Shaping a nanobody against an acyl carrier protein

We begin with a nanobody that sits on a largely helical face of an acyl carrier protein from Nostocaceae, touching it with all three CDR loops and a little of its framework. Every structure and outcome here is a model's prediction, and none comes from experiment.

The target: MLAPVHEILAKLGAMNLSDRQAALISYLQEQIAQTLGINTWQLDIQQPLNYMGIDSLIAVKLRNRLRTDLKVDIAAVKFMEDSSITGLATQISEQLTAMTSVSQIPNWDEQELAQTNLSQQEWLEGEL

The starting nanobody: QVQLQESGGGLVQAGGSLRLSCAASGITFSVNDAAWYRQTPGKQRERIAIIFTFGSTQYVDSVKGRFTISRDDAKNTMYLQMNSLIPEDTAVYYCNLERYTTSGGVQFWGRGTQVTVSS

The two are predicted to dock like this:
């Protein structure tokens, strides 16, 4: 059973970049498998998404799941391209970093100006 | 470096229960996928339960409803509660942790613990 959204976001925000990447790959693998009705060990996290049988209805479900669980906005077409679960996790991680970089005063709930692109400042400022 | 150590295996009568534990050092369960596998002689190692980073779980049908995977992040320990055991559950049980990177997954394994269910 998944944790509440604010607990997931708090956990991701406390992770270093490599842990966050690992957690996001795990999350995507789980959600894609669930939405396709298959087991996670049937997925290869480096397999191109466009070979996984994701149609436009499934892609919208996955996009909506990301909006609900992680507060990130990934275009539904991204689930139908030739990038992989690992590539998608990188894109989500970059969006989360951008979201936290707008929160220059303590923590993310105080700044609403960039709703879709919020990020924390401390690792964004020095990292990429 | 990374070590996973299983405990709690042994001999048990059919219908009985066991609780397996796996303690980790050099790596944490809380940010990785953790799983239990089992293997009988002559067969491939089979993943029977997994707990994902954000707490959801999956089981193979043969153990669903009888086995429960859990973890205690404060103790960096994963568990498998095994109830209503049957002789077909006899196997070596392995703790597994999978860490994902941009280049794929790296798996870490314990040494295994024997579970023997007698009829």
């Amino acid at each position: 059973m998944l944790a509440p959204v604010h607990e997931i976001l708090a956990k991701l925000g406390a992770m270093n970049l490599s842990d966050r990447q690992a957690a996001l790959i795990s999350y995507l693998q789980e959600q894609i498998a669930q939405t396709l009705g298959i087991n996670t060990w049937q997925l290869d996290i480096q397999q191109p998404l466009n070979y996984m049988g994701i149609d436009s209805l499934i892609a919208v479900k996955l996009r909506n799941r990301l909006r609900t669980d992680l507060k990130v906005d990934i275009a539904a077409v991204k689930f139908m391209e030739d990038s992989s679960i690992t590539g998608l996790a990188t894109q989500i991680s970059e969006q989360l970093t951008a979201m936290t970089s707008v929160s220059q005063i303590p923590n993310w709930d105080e700044q609403e100006l960039a709703q879709t692109n919020l990020s924390q400042q401390e690792w964004l400022e020095g990292e990429l | 470096q990374v070590q996973l150590q299983e405990s709690g295996g042994g001999l048990v009568q059919a219908g009985g229960s066991l609780r397996l534990s796996c303690a980790a050092s050099g790596i944490t369960f809380s940010v990785n996928d953790a799983a239990w596998y089992r293997q009988t002689p002559g067969k491939q190692r089979e993943r029977i339960a997994i707990i994902f980073t954000f707490g959801s779980t999956q089981y193979v049908d043969s153990v669903k409803g009888r086995f429960t995977i859990s973890r205690d992040d404060a103790k960096n320990t994963m568990y498998l509660q095994m109830n209503s055991l049957i002789p077909e559950d006899t196997a070596v049980y392995y703790c597994n942790l999978e860490r994902y990177t941009t280049s794929g997954g790296v798996q870490f394994w314990g040494r295994g613990t024997q579970v023997t269910v007698s009829s």

Numbering runs sequentially along each chain, without an antibody scheme. In CDR2, Phe54 nestles among the target's Ile8, Lys11, Leu12, Ala23 and Tyr27. In CDR3, Tyr100 lies against target Ile25 and Ile45, and Arg99 forms a salt bridge with target Asp19. This is our first working design.

Predicted binding by the F54I, Q58H and T102S variant falls far behind that of the working design. No reliable pose emerges. Isoleucine may fill Phe54's pocket poorly, but we cannot separate the three substitutions.

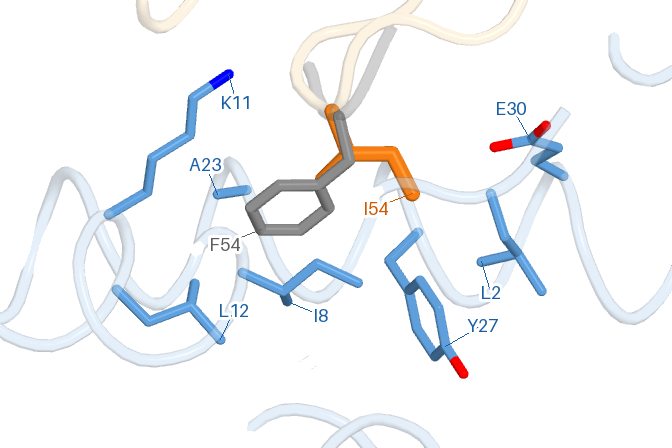
F54I near target Ile8, Leu12 and Tyr27, with the old side chain gray, the new one orange and target residues blue. The close-ups each come from a single predicted structure, whose polar contacts are dashed; the text goes by what most predictions agree on, which may be fewer bonds.

With F54Y and S103R, the modelled interface is plausibly much less stable. Ser103 had a backbone hydrogen bond to target Gln46, and tyrosine brings a hydroxyl to a largely nonpolar pocket. Either change could matter, and the new pose is uncertain.

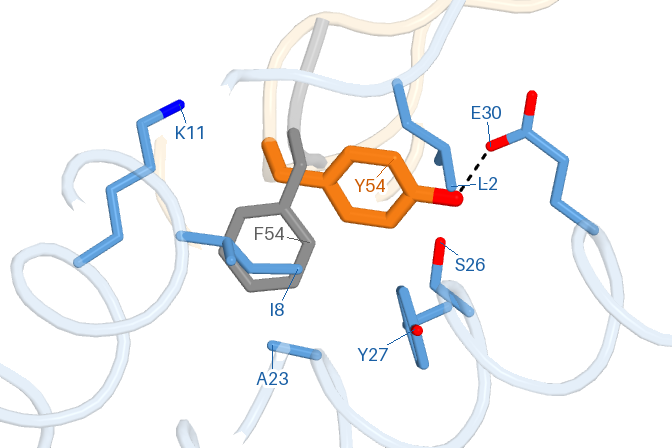
F54Y near target Ile8, Ala23 and Tyr27.

Together, V31A, F52L and G55I sharply reduce predicted affinity. Val31 rested on target Met15 and Asp19, and Phe52 on target Glu30 and Thr40. Smaller side chains may surrender that packing, though we have no dependable pose to check.

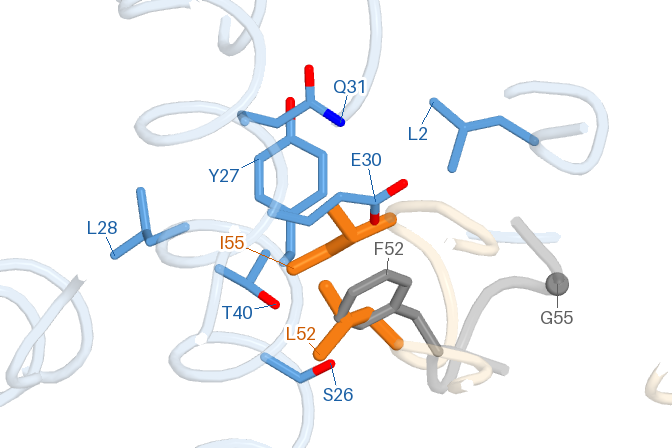
F52L and G55I laid onto the earlier pose, near target Leu2, Glu30 and Thr40.

Computed binding by the F54W, G55W and G105Y design trails the working design badly. The nanobody cannot be placed with confidence. Both glycines only grazed the target, so perhaps the new rings crowd the site or distort the loops.

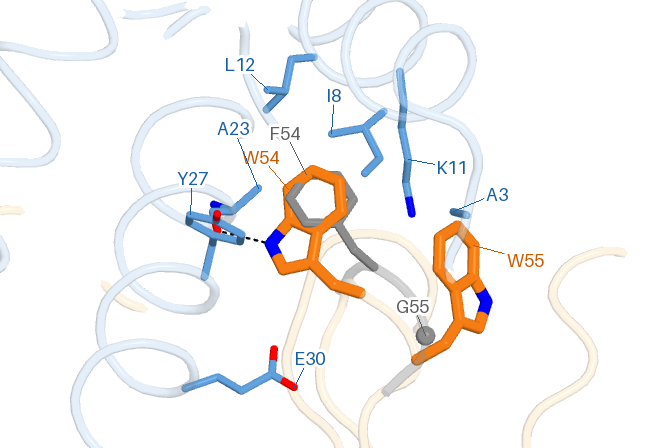
F54W and G55W near target Ala3, Ile8 and Tyr27.

After F52W, T102I and G104N, the interface is expected to be far less stable. These substitutions alter side chains that met target Glu30, Thr40 and Gln21, but without a trustworthy pose the cause stays open.

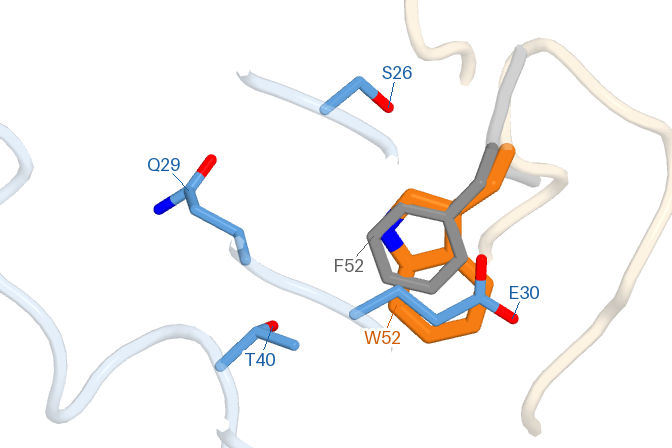
F52W near target Gln29, Glu30 and Thr40.

The V31M and F54N substitutions greatly reduce predicted affinity. Again the pose is unresolved. A small polar amide is presumably a poor replacement for a ring lying against target Ile8 and Leu12, although Met31 may contribute too.

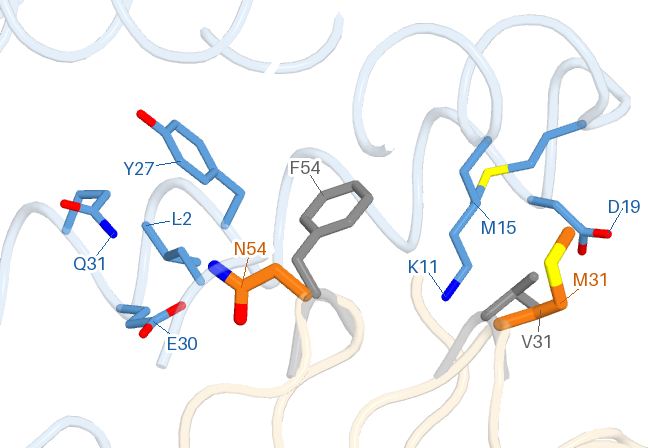
F54N and V31M laid onto the earlier pose, near target Lys11, Met15 and Tyr27.

Predicted binding with F52Y and T101I trails that of the working design. Tyr52 keeps target Glu30 but loses Thr40, while Ile101 merely brushes target Ile45. Phe54 also leaves target Ala23, and Ser56 leaves target Met1, so thinner CDR2 packing may be responsible.

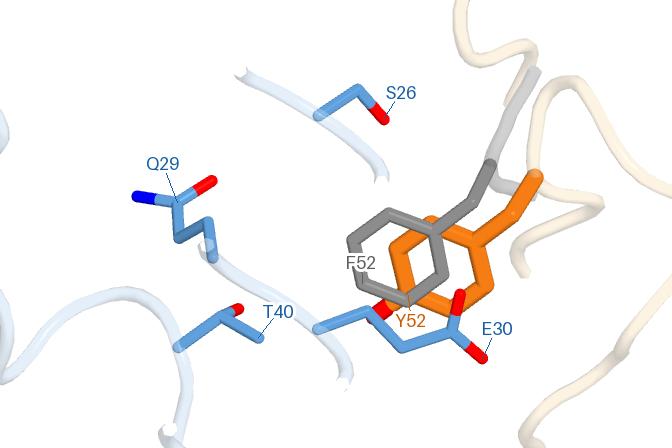
F52Y near target Glu30 and Thr40.

With T101S and T102N, the modelled interface is plausibly more stable. Position 101 remains a glancing contact. Thr102 simply leaned on target Gln21, whereas Asn102 hydrogen-bonds to it, makes a backbone hydrogen bond to target Gln46 and meets target Thr86. An amide seems suited to this polar edge, though its effect is not isolated. Both substitutions enter the working design.

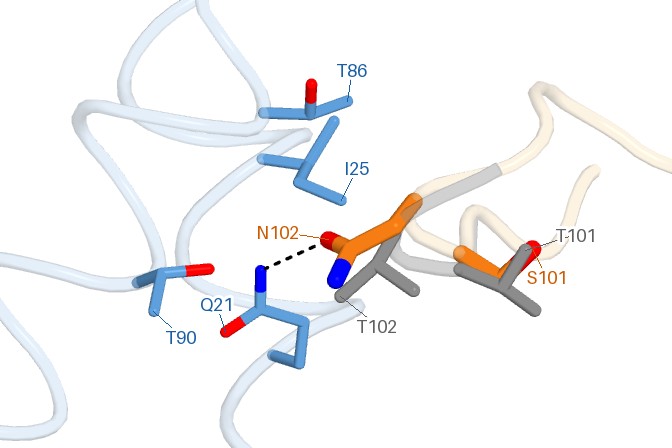
T102N and T101S near target Gln21, Ile25 and Thr86.

The F54G, Y100H and S101I substitutions cut predicted affinity steeply. No convincing pose remains. Glycine removes the ring from Phe54's pocket, and histidine replaces a tyrosine that hydrogen-bonded to target Gln29, so two anchors are probably disturbed at once.

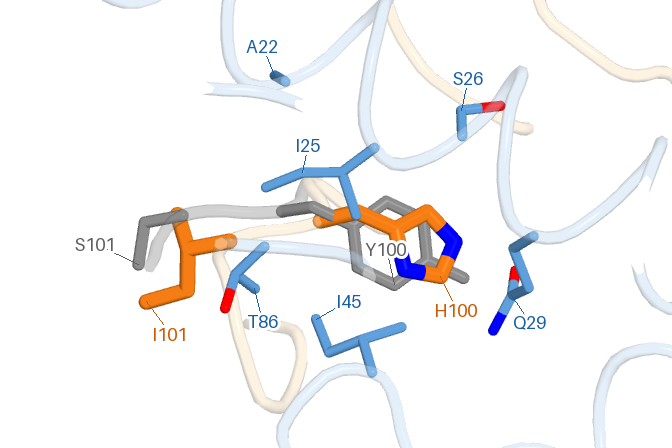
Y100H and S101I laid onto the earlier pose, near target Ile25, Gln29 and Ile45.

Computed binding by the S30N, D33S and F54L design falls short of the working design. Ser33 preserves the hydrogen bond to target Ser26, but Asn30 loses the backbone bond to target Lys11. Leu54 retains only target Ile8 and Tyr27, suggesting that hydrophobicity alone cannot replace the ring's broad reach.

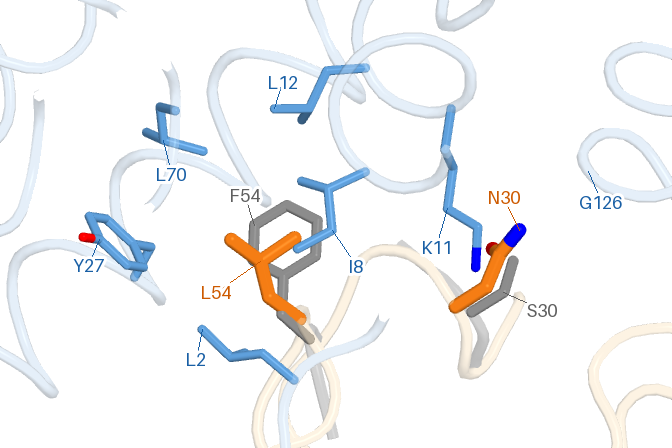
F54L and S30N near target Ile8, Lys11 and Tyr27.

After S30E and Y100D, the interface is predicted to be much less stable. Glu30 gains a salt bridge to target Lys11, but binder positions 30 and 53 lose their backbone bonds to that lysine. Asp100 keeps only target Ile25, giving up Ser26, Gln29 and Ile45. The new charge pair apparently cannot cover those losses.

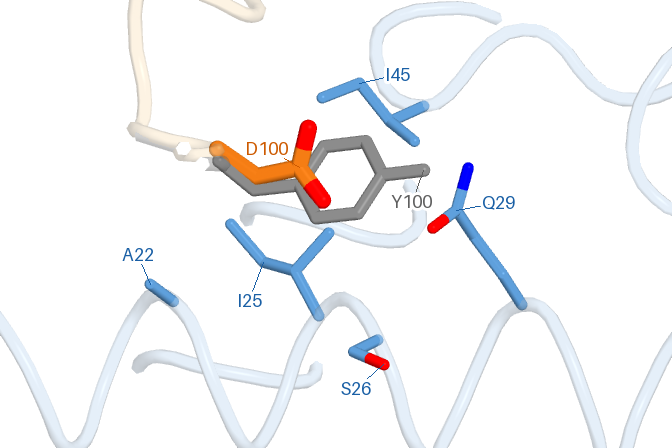
Y100D near target Ile25, Gln29 and Ile45.

The T53Y and G55P substitutions strongly reduce computed affinity. Tyr53 reaches target Met15, but the backbone bonds to target Lys11 disappear, as does Phe54's to target Ala3. Pro55 makes no lasting contact. A bulky ring and a rigid proline flanking Phe54 may reshape the loop.

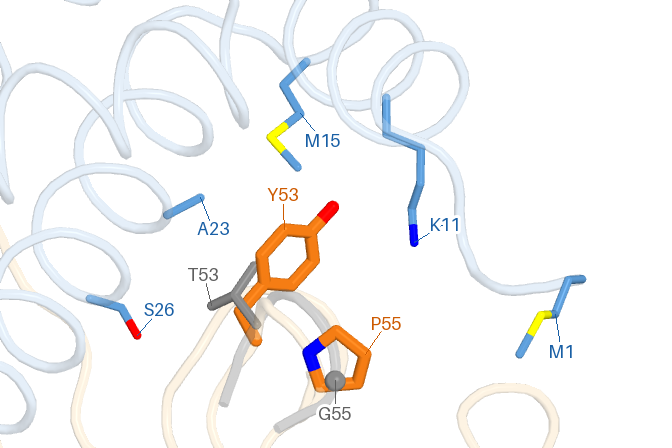
T53Y and G55P near target Lys11, Met15 and Ala23.

Predicted binding with S56T and G105S surpasses that of the working design. Thr56 keeps the hydrogen bond to target Glu30 and, now carrying a methyl group, also presses against it. Ser105 has no persistent target contact, while the binder's Asp73 gains a salt bridge to target Lys11. We carry both substitutions forward without crediting either alone.

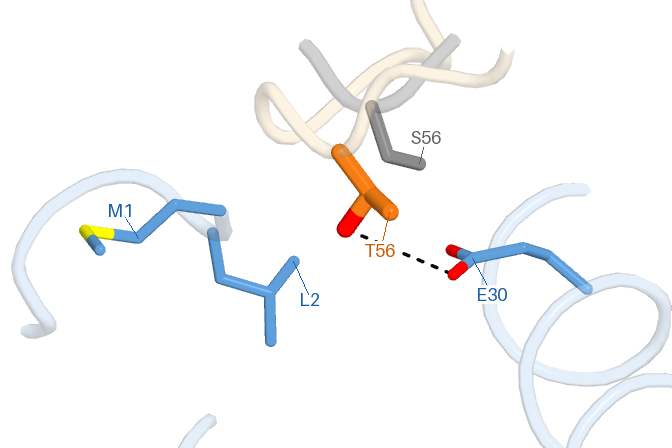
S56T near target Met1, Leu2 and Glu30.

After T56S, the modelled interface is plausibly as stable as before. Serine still hydrogen-bonds to target Glu30 and now touches target Leu2. The methyl therefore looks dispensable. Ser105 may have contributed to the previous gain, though its contacts do not explain how. The working design keeps Thr56.

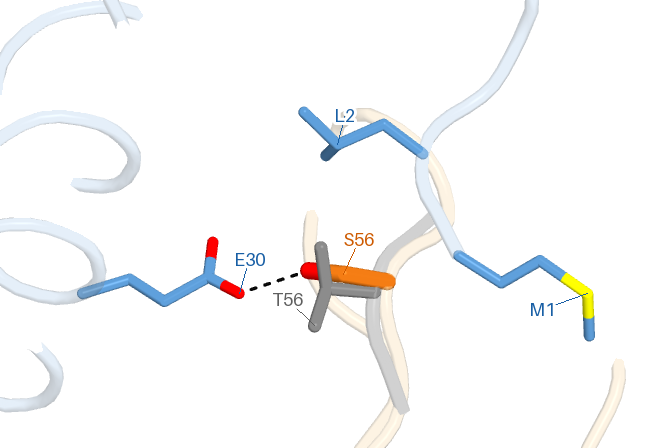
T56S near target Met1, Leu2 and Glu30.

The S30A and F52Q substitutions are roughly neutral for predicted affinity. Where Phe52 only lay against target Glu30, Gln52 adds hydrogen bonds to the target's Gln29 and Ser26 backbone. Meanwhile, backbone bonds to target Lys11 and Ala3 vanish. Gains and losses may cancel, and neither substitution is kept.

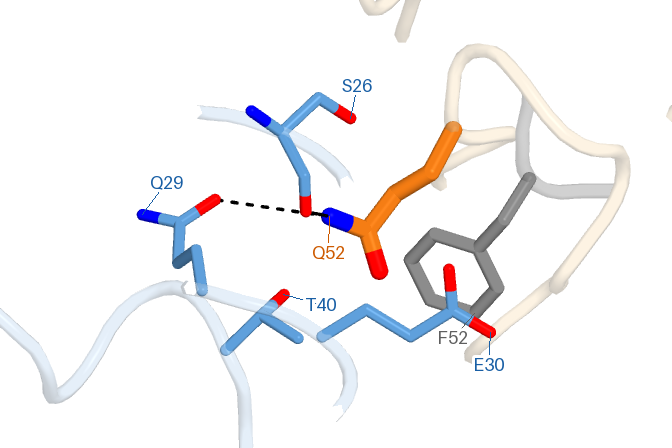
F52Q near target Ser26, Gln29 and Glu30.

Computed binding by the F52K variant exceeds that of the working design. Lys52 stays against target Glu30 and adds a hydrogen bond to target Gln29. This single substitution earns the credit, even though Phe54's backbone bond and Asp73's salt bridge are lost. A flexible, positive side chain probably suits this polar patch, although no salt bridge to Glu30 appears. Lys52 joins the working design.

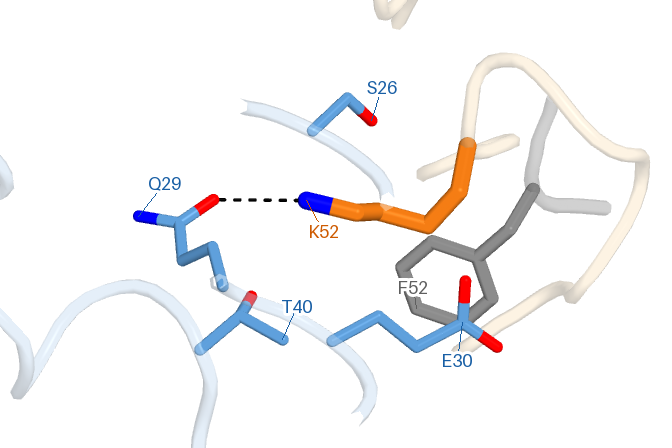
F52K near target Gln29, Glu30 and Thr40.

With T28S, A34G and Q58H, the predicted interface is plausibly more stable. Gln58 only skimmed target Thr40 and Trp41, whereas His58 rests against both and hydrogen-bonds to target Glu30, a bond Thr56 gives up. Lys52 gains a hydrogen bond to target Thr40, and Phe54 reaches target Met15. Histidine's polar ring is an appealing explanation, but binder positions 28 and 34, without sustained target contacts, could act indirectly. All three substitutions are kept.

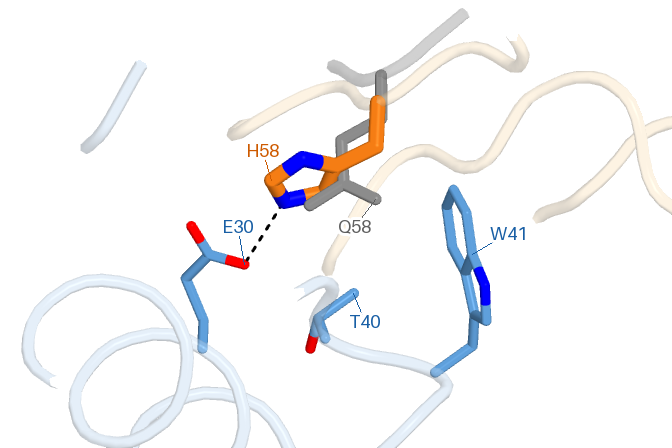
Q58H near target Glu30, Thr40 and Trp41.

That gives us the best design overall, carrying T28S, A34G, F52K, S56T, Q58H, T101S, T102N and G105S. It is predicted to bind far better than the start, with a confidently modelled interface.

The final nanobody: QVQLQESGGGLVQAGGSLRLSCAASGISFSVNDGAWYRQTPGKQRERIAIIKTFGTTHYVDSVKGRFTISRDDAKNTMYLQMNSLIPEDTAVYYCNLERYSNSGSVQFWGRGTQVTVSS

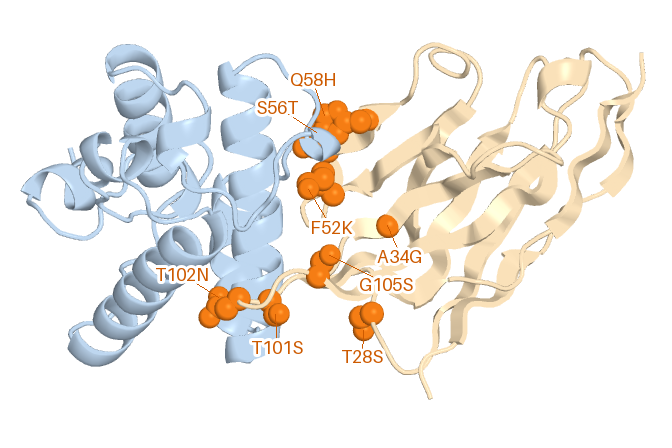
The final complex, with the target pale blue, the binder pale orange and side chains that differ from the start as orange spheres.

So what does this target want? The predictions favor two aromatic anchors on the binder: Phe54 in the pocket around target Ile8, Leu12 and Tyr27, and Tyr100 across target Ile25 and Ile45, bonding to Gln29. Around them, they favor polar partners: Lys52 and His58 for the target's Gln29, Glu30 and Thr40, a small hydroxyl side chain at binder position 56, and Asn102 for target Gln21. The binder's Asp33 and Arg99 retain their links to target Ser26 and Asp19.

The predictions disfavor designs that replace either anchor, put a larger aromatic at binder position 52, or add bulk or rigidity at the binder's Gly55. Those changes always came with other substitutions, so each warning remains an inference.